The starting design is an antibody Fv set against the acyl carrier protein of Ruminococcus.

Target sequence: MFEIMKKVLEEEYGITDIAPDMNIRRDLGLSSFDLMNLICIVEERFGIELDEEQYRHLTTVGEMCDMVGALAEKQGI

Starting design: VH: EVQLVQSGAEVKKPGSSVKVSCKASGYSSTRRILHWVRQAPGQSLEWIGYILQLKGKSDYNQKFKNRATLTVDNPTNTAYMELSSLRSEDTAFYYCVNMKFGAGYWGQGTLVTVSS VL: DIQLTQSPSTLSASVGDRVTITCRASESDEEDEDDPLTWFQQKPGKAPKLLMYANTNLASGVPSRFSGSGSGTEFTLTISSLQPDDFATYYCQQVIGTLASFGQGTKVEVK

Structure prediction before any mutation:
């Protein structure tokens, strides 16, 4: 999941040199609206539906990857 | 290149409703979050709400929650903002906005005038 | 709840001047999880356009004479040598949760 997320961030936002402990807002500079757009891209790519309450509280890239990975497996991807 | 083309200016009476359209052209911007922002003449920008265009899910600034409705018609790549119970203070330019990290696309604006 | 106050509201300047615009947030989340600050430029009769994002990054096509700085509750936009194309109104914007807030604007006009 992390390697896929790195590709999405590079391709869609031009962000490189990403580590799992990086803060989405402080380190990557993504707004809450940028995060919502990113989640939409992920949902479309994996054919999953993410709960807004789950991703609204995400702080780091690693947390996002863990949540997406767990949901993709749970929903039978 | 993404372009957002909005419907033309409207003159409305108090108590009526207005529905502003925003059509995307170019490639695939309609799969993203779309914002609606207004600006009364000589005033600052005011956020109305957003819509997740693929899902049709929306949320609003609390100020507009009871009067604004955001919708999308995906077959035509057209989004709509409807504002009901219009008052003179709703006279403003209304913009649709497709924000991307590092780039932003604004519609040309739609002037809505609510006559007193 | 968050209010963004820009200063000054109007700034008179000449071509070549160094211009500084301040955006002050009424509060900051003590956890430093606030959304990054965004700057827009707007000319009369035109829609705003993105000028800066993520506090300090220039939007595509924005000249290097623009720079941004700041943290916590105070942020600045600087134009190192004002050009004729820079006479415009500038807005800051920030998001807390799902609420977007705009500053009231700073008009940069010819002295």

All structures and binding effects here are computed estimates that await experimental confirmation. Numbering is sequential along each chain; binder residues are marked heavy or light, and unmarked residues are the target's.

Heavy H35 and W47 and light V95 and A100 surround target F33, while heavy F101 lies against Y13, I15, L30 and D34. Heavy R31, K55 and K57 form salt bridges with E44, E43 and E52, and acidic residues in CDR-L1 pair with R25 and R26. Each mutant is built from, and compared with, the best design so far, called the template.

We begin with heavy R32->L, in CDR-H1. Predicted verdict: an improved binder, and the new template. Both side chains only graze N37, and the backbone hydrogen bond from heavy I33 to N37 disappears, so the contacts do not explain the gain.

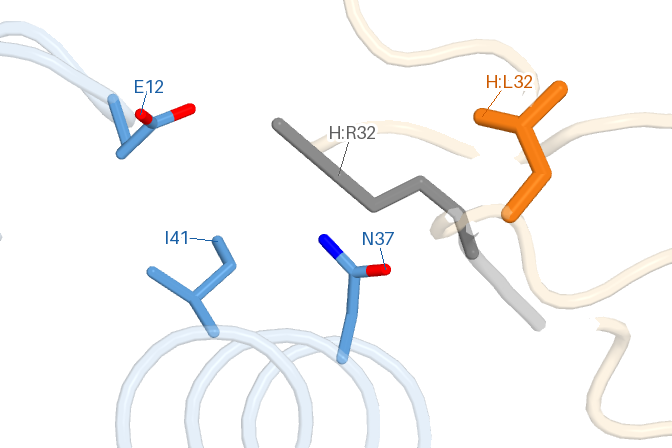
Heavy R32->L near target E12, N37 and I41, with the old side chain gray, the new one orange and target residues blue. Here and below, any dashes link polar atoms that lie close in one sampled model; some don't hold up in repeat predictions, and the text doesn't count them.

For heavy I33->S with light D32->Q, the computed result is neutral, and the template stays. Isoleucine covers F33, M36 and N37, whereas the small, polar serine hardly reaches N37. The light swap gives up only faint contacts. New interactions, including heavy K55 against C40, may offset the lost packing.

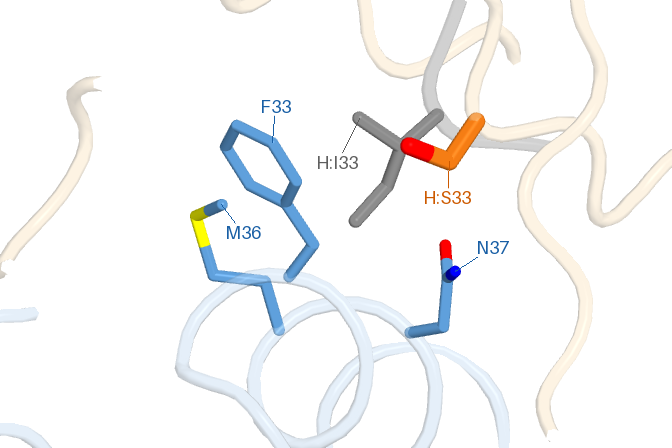
Heavy I33->S beside target F33, M36 and N37.

Following heavy H35->K and light G97->L, predicted binding is greatly reduced. Leucine gains packing on R56 and a backbone hydrogen bond to S32, but lysine nearly loses histidine's contact with F33. Placing a charge beside that nonpolar ring may be costly, though this pair cannot separate the two effects.

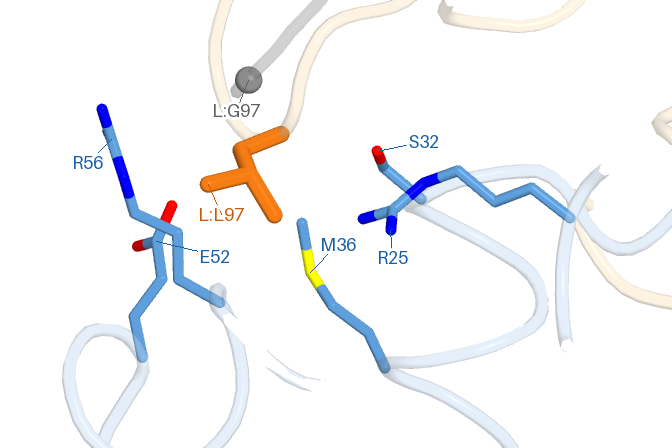
Light G97->L with target R25, S32, M36, E52 and R56.

With heavy H35->Y and light D35->L in place, the binder is predicted to fall far below the template. Tyrosine still meets F33. Leucine, however, cannot reproduce aspartate's salt bridge to R25 or its hydrogen bonds to S32, and makes no lasting contact. That loss plausibly contributes, as might tyrosine's bulk.

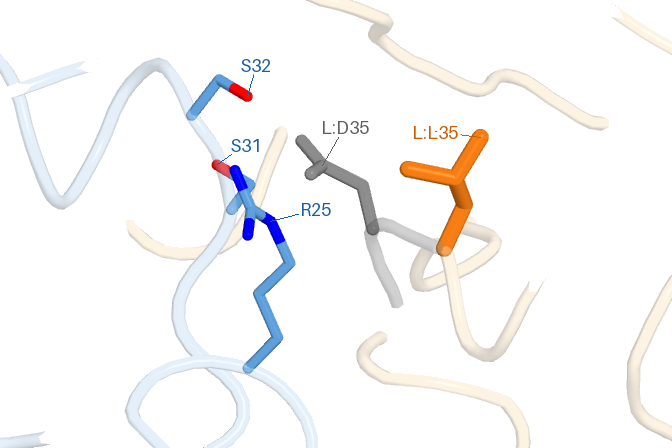
Light D35->L beside target R25, S31 and S32.

Carrying heavy G102->N and light T56->S, the binder is expected to be stronger, and it becomes the template. Where glycine has no stable contact, asparagine hydrogen-bonds to the backbone of Y13. Light position 56 stays off the target either way, so the new bond is the likelier cause, although neither swap is tested alone.

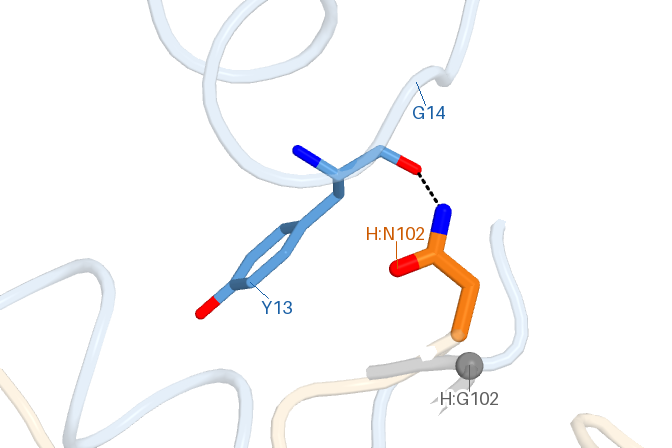
Heavy G102->N beside target Y13 and G14.

The mutant with heavy S29->V and light P36->H binds better in the prediction, and both swaps carry forward. Heavy position 29 engages nothing before or after, and histidine keeps only G29 from proline's contacts with G29, L30 and S31. The benefit may be indirect: heavy L52 and L54 now rest on C40, and the backbone of light G97 bonds to S32.

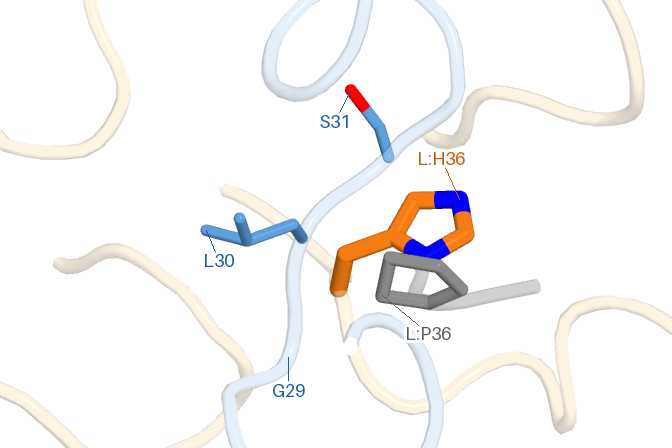
Light P36->H beside target G29, L30 and S31.

Next is heavy H35->K alone. Computed verdict: a severely impaired binder. Lysine does lie against F33 here, but light V95 loses S31 and light G97 loses its bond to S32. Touching F33 is evidently not enough; a flexible, charged chain probably fits this site less well than a compact ring.

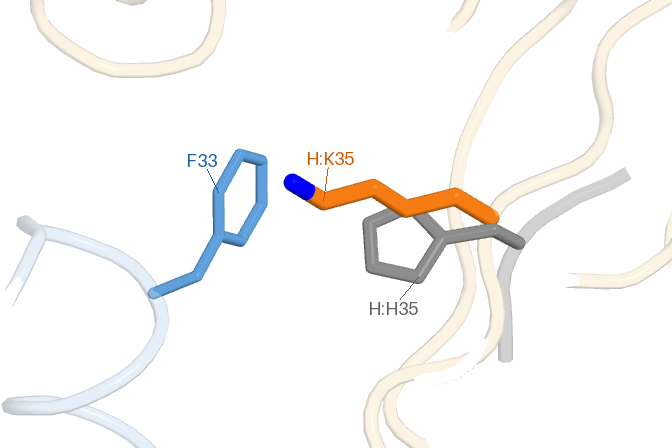
Heavy H35->K beside target F33.

Together, heavy R31->K, heavy L54->G and light D32->G amount to a predicted setback. Lysine gives up arginine's packing on E44 and only brushes C40. The glycines, lacking side chains, remove leucine's contact with C40 and the salt bridge that aspartate makes to R25 in this template. Any of these losses could matter.

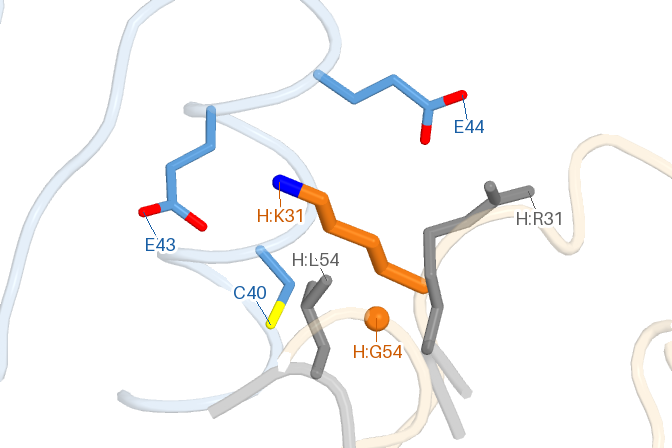
Heavy R31->K and heavy L54->G with target C40, E43 and E44.

After heavy L32->Q, modelled binding is reduced. Leucine has no persistent target contact, while glutamine skims N37 and the backbone bond from heavy I33 to N37 returns. These contacts leave the drop unexplained, a reminder that an added hydrogen bond need not be a net gain.

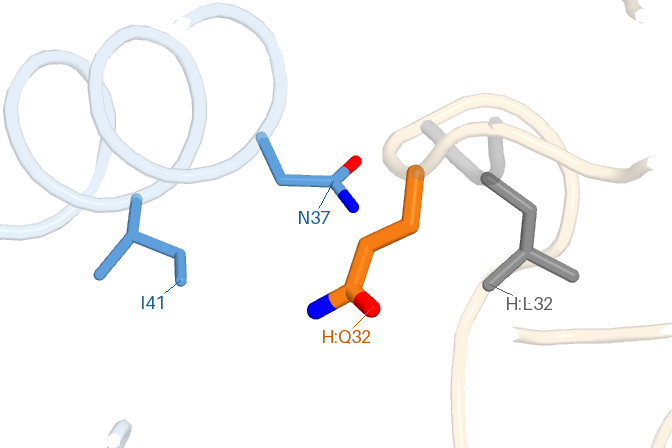
Heavy L32->Q near target N37 and I41.

With heavy F101->L in CDR-H3, the binder is predicted to underperform the template. Leucine retains Y13, I15, L30 and D34, including the backbone bond to D34, but no longer reaches G29. The broad aromatic ring probably fills this largely nonpolar patch more completely.

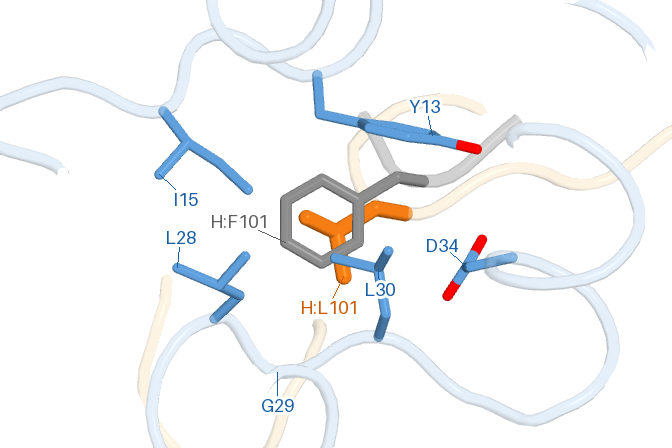
Heavy F101->L among target Y13, I15, L28, G29, L30 and D34.

Carrying heavy I33->Y, heavy N102->E and light T98->S, the binder is expected to be far weaker. In the template, isoleucine covers F33, M36 and N37, asparagine bonds to Y13, and threonine touches F33. The mutant cannot be placed reliably on the target, so crowding by tyrosine or an unwelcome charge from glutamate remains conjecture.

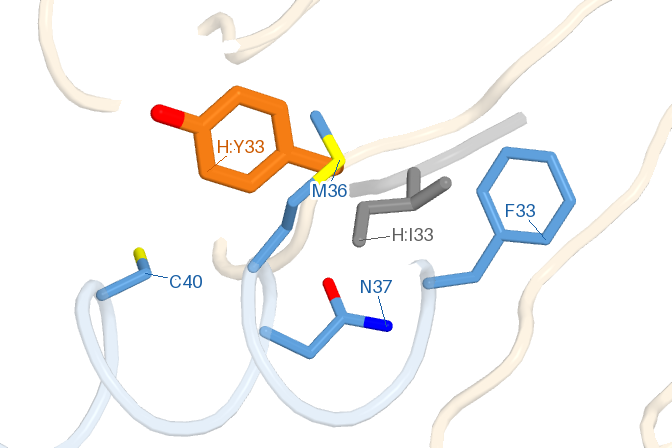
Heavy I33->Y with target F33, M36, N37 and C40.

The mutant combining heavy R31->H, heavy Y50->W and heavy F101->I is computed to bind much worse. Histidine trades packing on E44 for a hydrogen bond, and tryptophan keeps tyrosine's contacts with F33 and M36. Isoleucine holds the backbone bond to D34 but loses packing on I15 and D34. This fits a preference for phenylalanine, though the other swaps may share the cost.

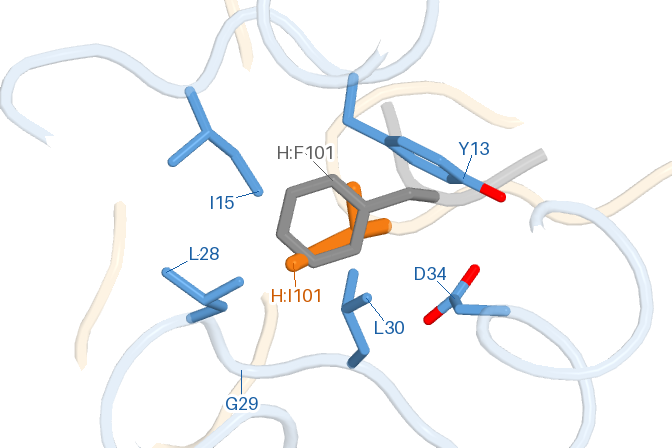
Heavy F101->I among target Y13, I15, L28, G29, L30 and D34.

Now take heavy L52->Y, heavy F101->P and heavy N102->D. Predicted verdict: a greatly impaired binder. The swaps replace the leucine on M36 and C40 and two residues that hold Y13. No trustworthy bound arrangement emerges, so the new contacts are unknown. Proline lacks both an aromatic ring and a backbone NH, which could undermine the contact around D34.

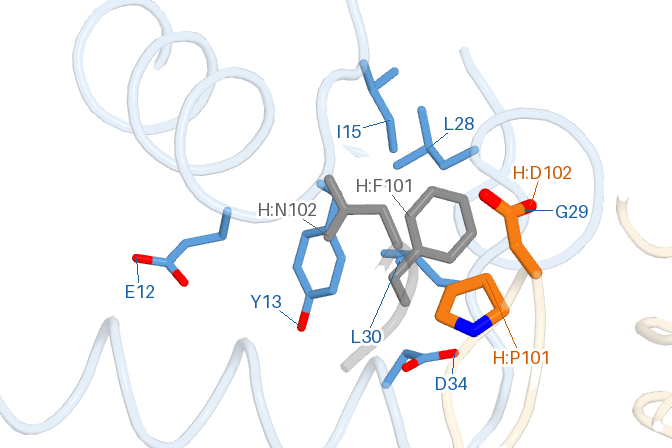
Heavy F101->P and heavy N102->D with target residues including E12, Y13, I15, L30 and D34.

For heavy L32->Q, heavy I33->V and light T98->E, the computed result is an improvement, and all three enter the template. Glutamine settles against N37, which leucine does not hold. Valine keeps isoleucine's packing partners and adds a backbone bond to N37. Glutamate lies on M36 where threonine meets F33, despite the like charge of nearby E52. Since heavy L32->Q alone is unfavorable, its companions make the difference; perhaps the smaller valine lets the loop seat more closely.

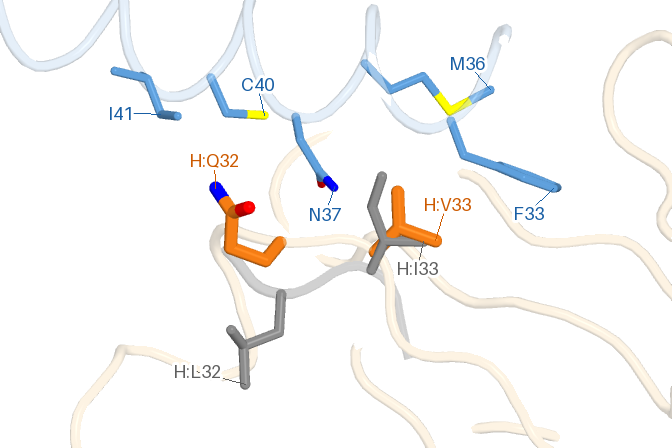
Heavy I33->V and heavy L32->Q with target F33, M36, N37, C40 and I41.

Following heavy M99->S, predicted binding is reduced. Methionine only brushes D34 and N37, and serine only D34, yet heavy F101 loses its packing on G29 and heavy N102 its packing on Y13. Methionine may therefore support the shape of CDR-H3.

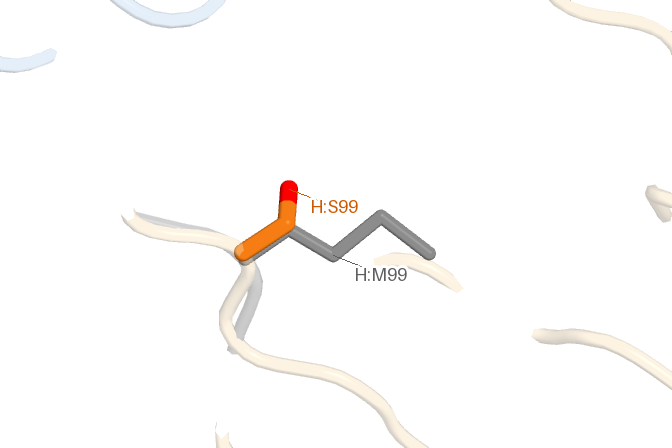
Heavy M99->S, with no target residue close enough to be drawn.

The best design overall is the template completed by heavy L32->Q, heavy I33->V and light T98->E. It also retains heavy S29->V, heavy G102->N, light P36->H and light T56->S. It is predicted to bind far better than the start, with a confidently modelled interface.

Final design: VH: EVQLVQSGAEVKKPGSSVKVSCKASGYSVTRQVLHWVRQAPGQSLEWIGYILQLKGKSDYNQKFKNRATLTVDNPTNTAYMELSSLRSEDTAFYYCVNMKFNAGYWGQGTLVTVSS VL: DIQLTQSPSTLSASVGDRVTITCRASESDEEDEDDHLTWFQQKPGKAPKLLMYANSNLASGVPSRFSGSGSGTEFTLTISSLQPDDFATYYCQQVIGELASFGQGTKVEVK

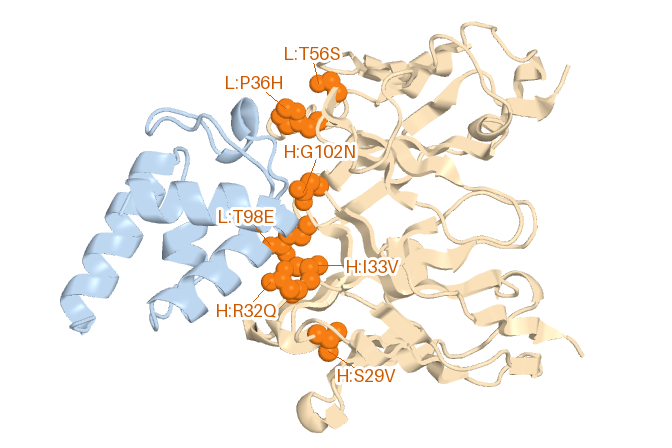
The whole final complex, with the target pale blue, the binder pale orange and side chains that differ from the start as orange spheres.

What does this target want? The predictions favor close packing along the helix bearing F33, M36, N37 and C40. Heavy H35 and Y50 supply rings against F33, supported by light V95, while heavy V33, L52 and L54 supply aliphatic side chains along the helix. Heavy Q32 meets N37, but is favored only alongside its companion swaps. The patch around Y13, I15 and L30 is best served by aromatic heavy F101, with a neutral amide at heavy N102 and methionine kept at heavy M99. Around these sites, the long basic chains of heavy R31, K55, K57 and K100 face the acidic E44, E43, E52 and E12.

The predictions argue most directly against lysine at heavy 35, leucine at heavy 101 and serine at heavy 99. Combined swaps also suggest caution with a bulky ring at heavy 33, an acid at heavy 102, or removal of the CDR-L1 aspartates near target R25.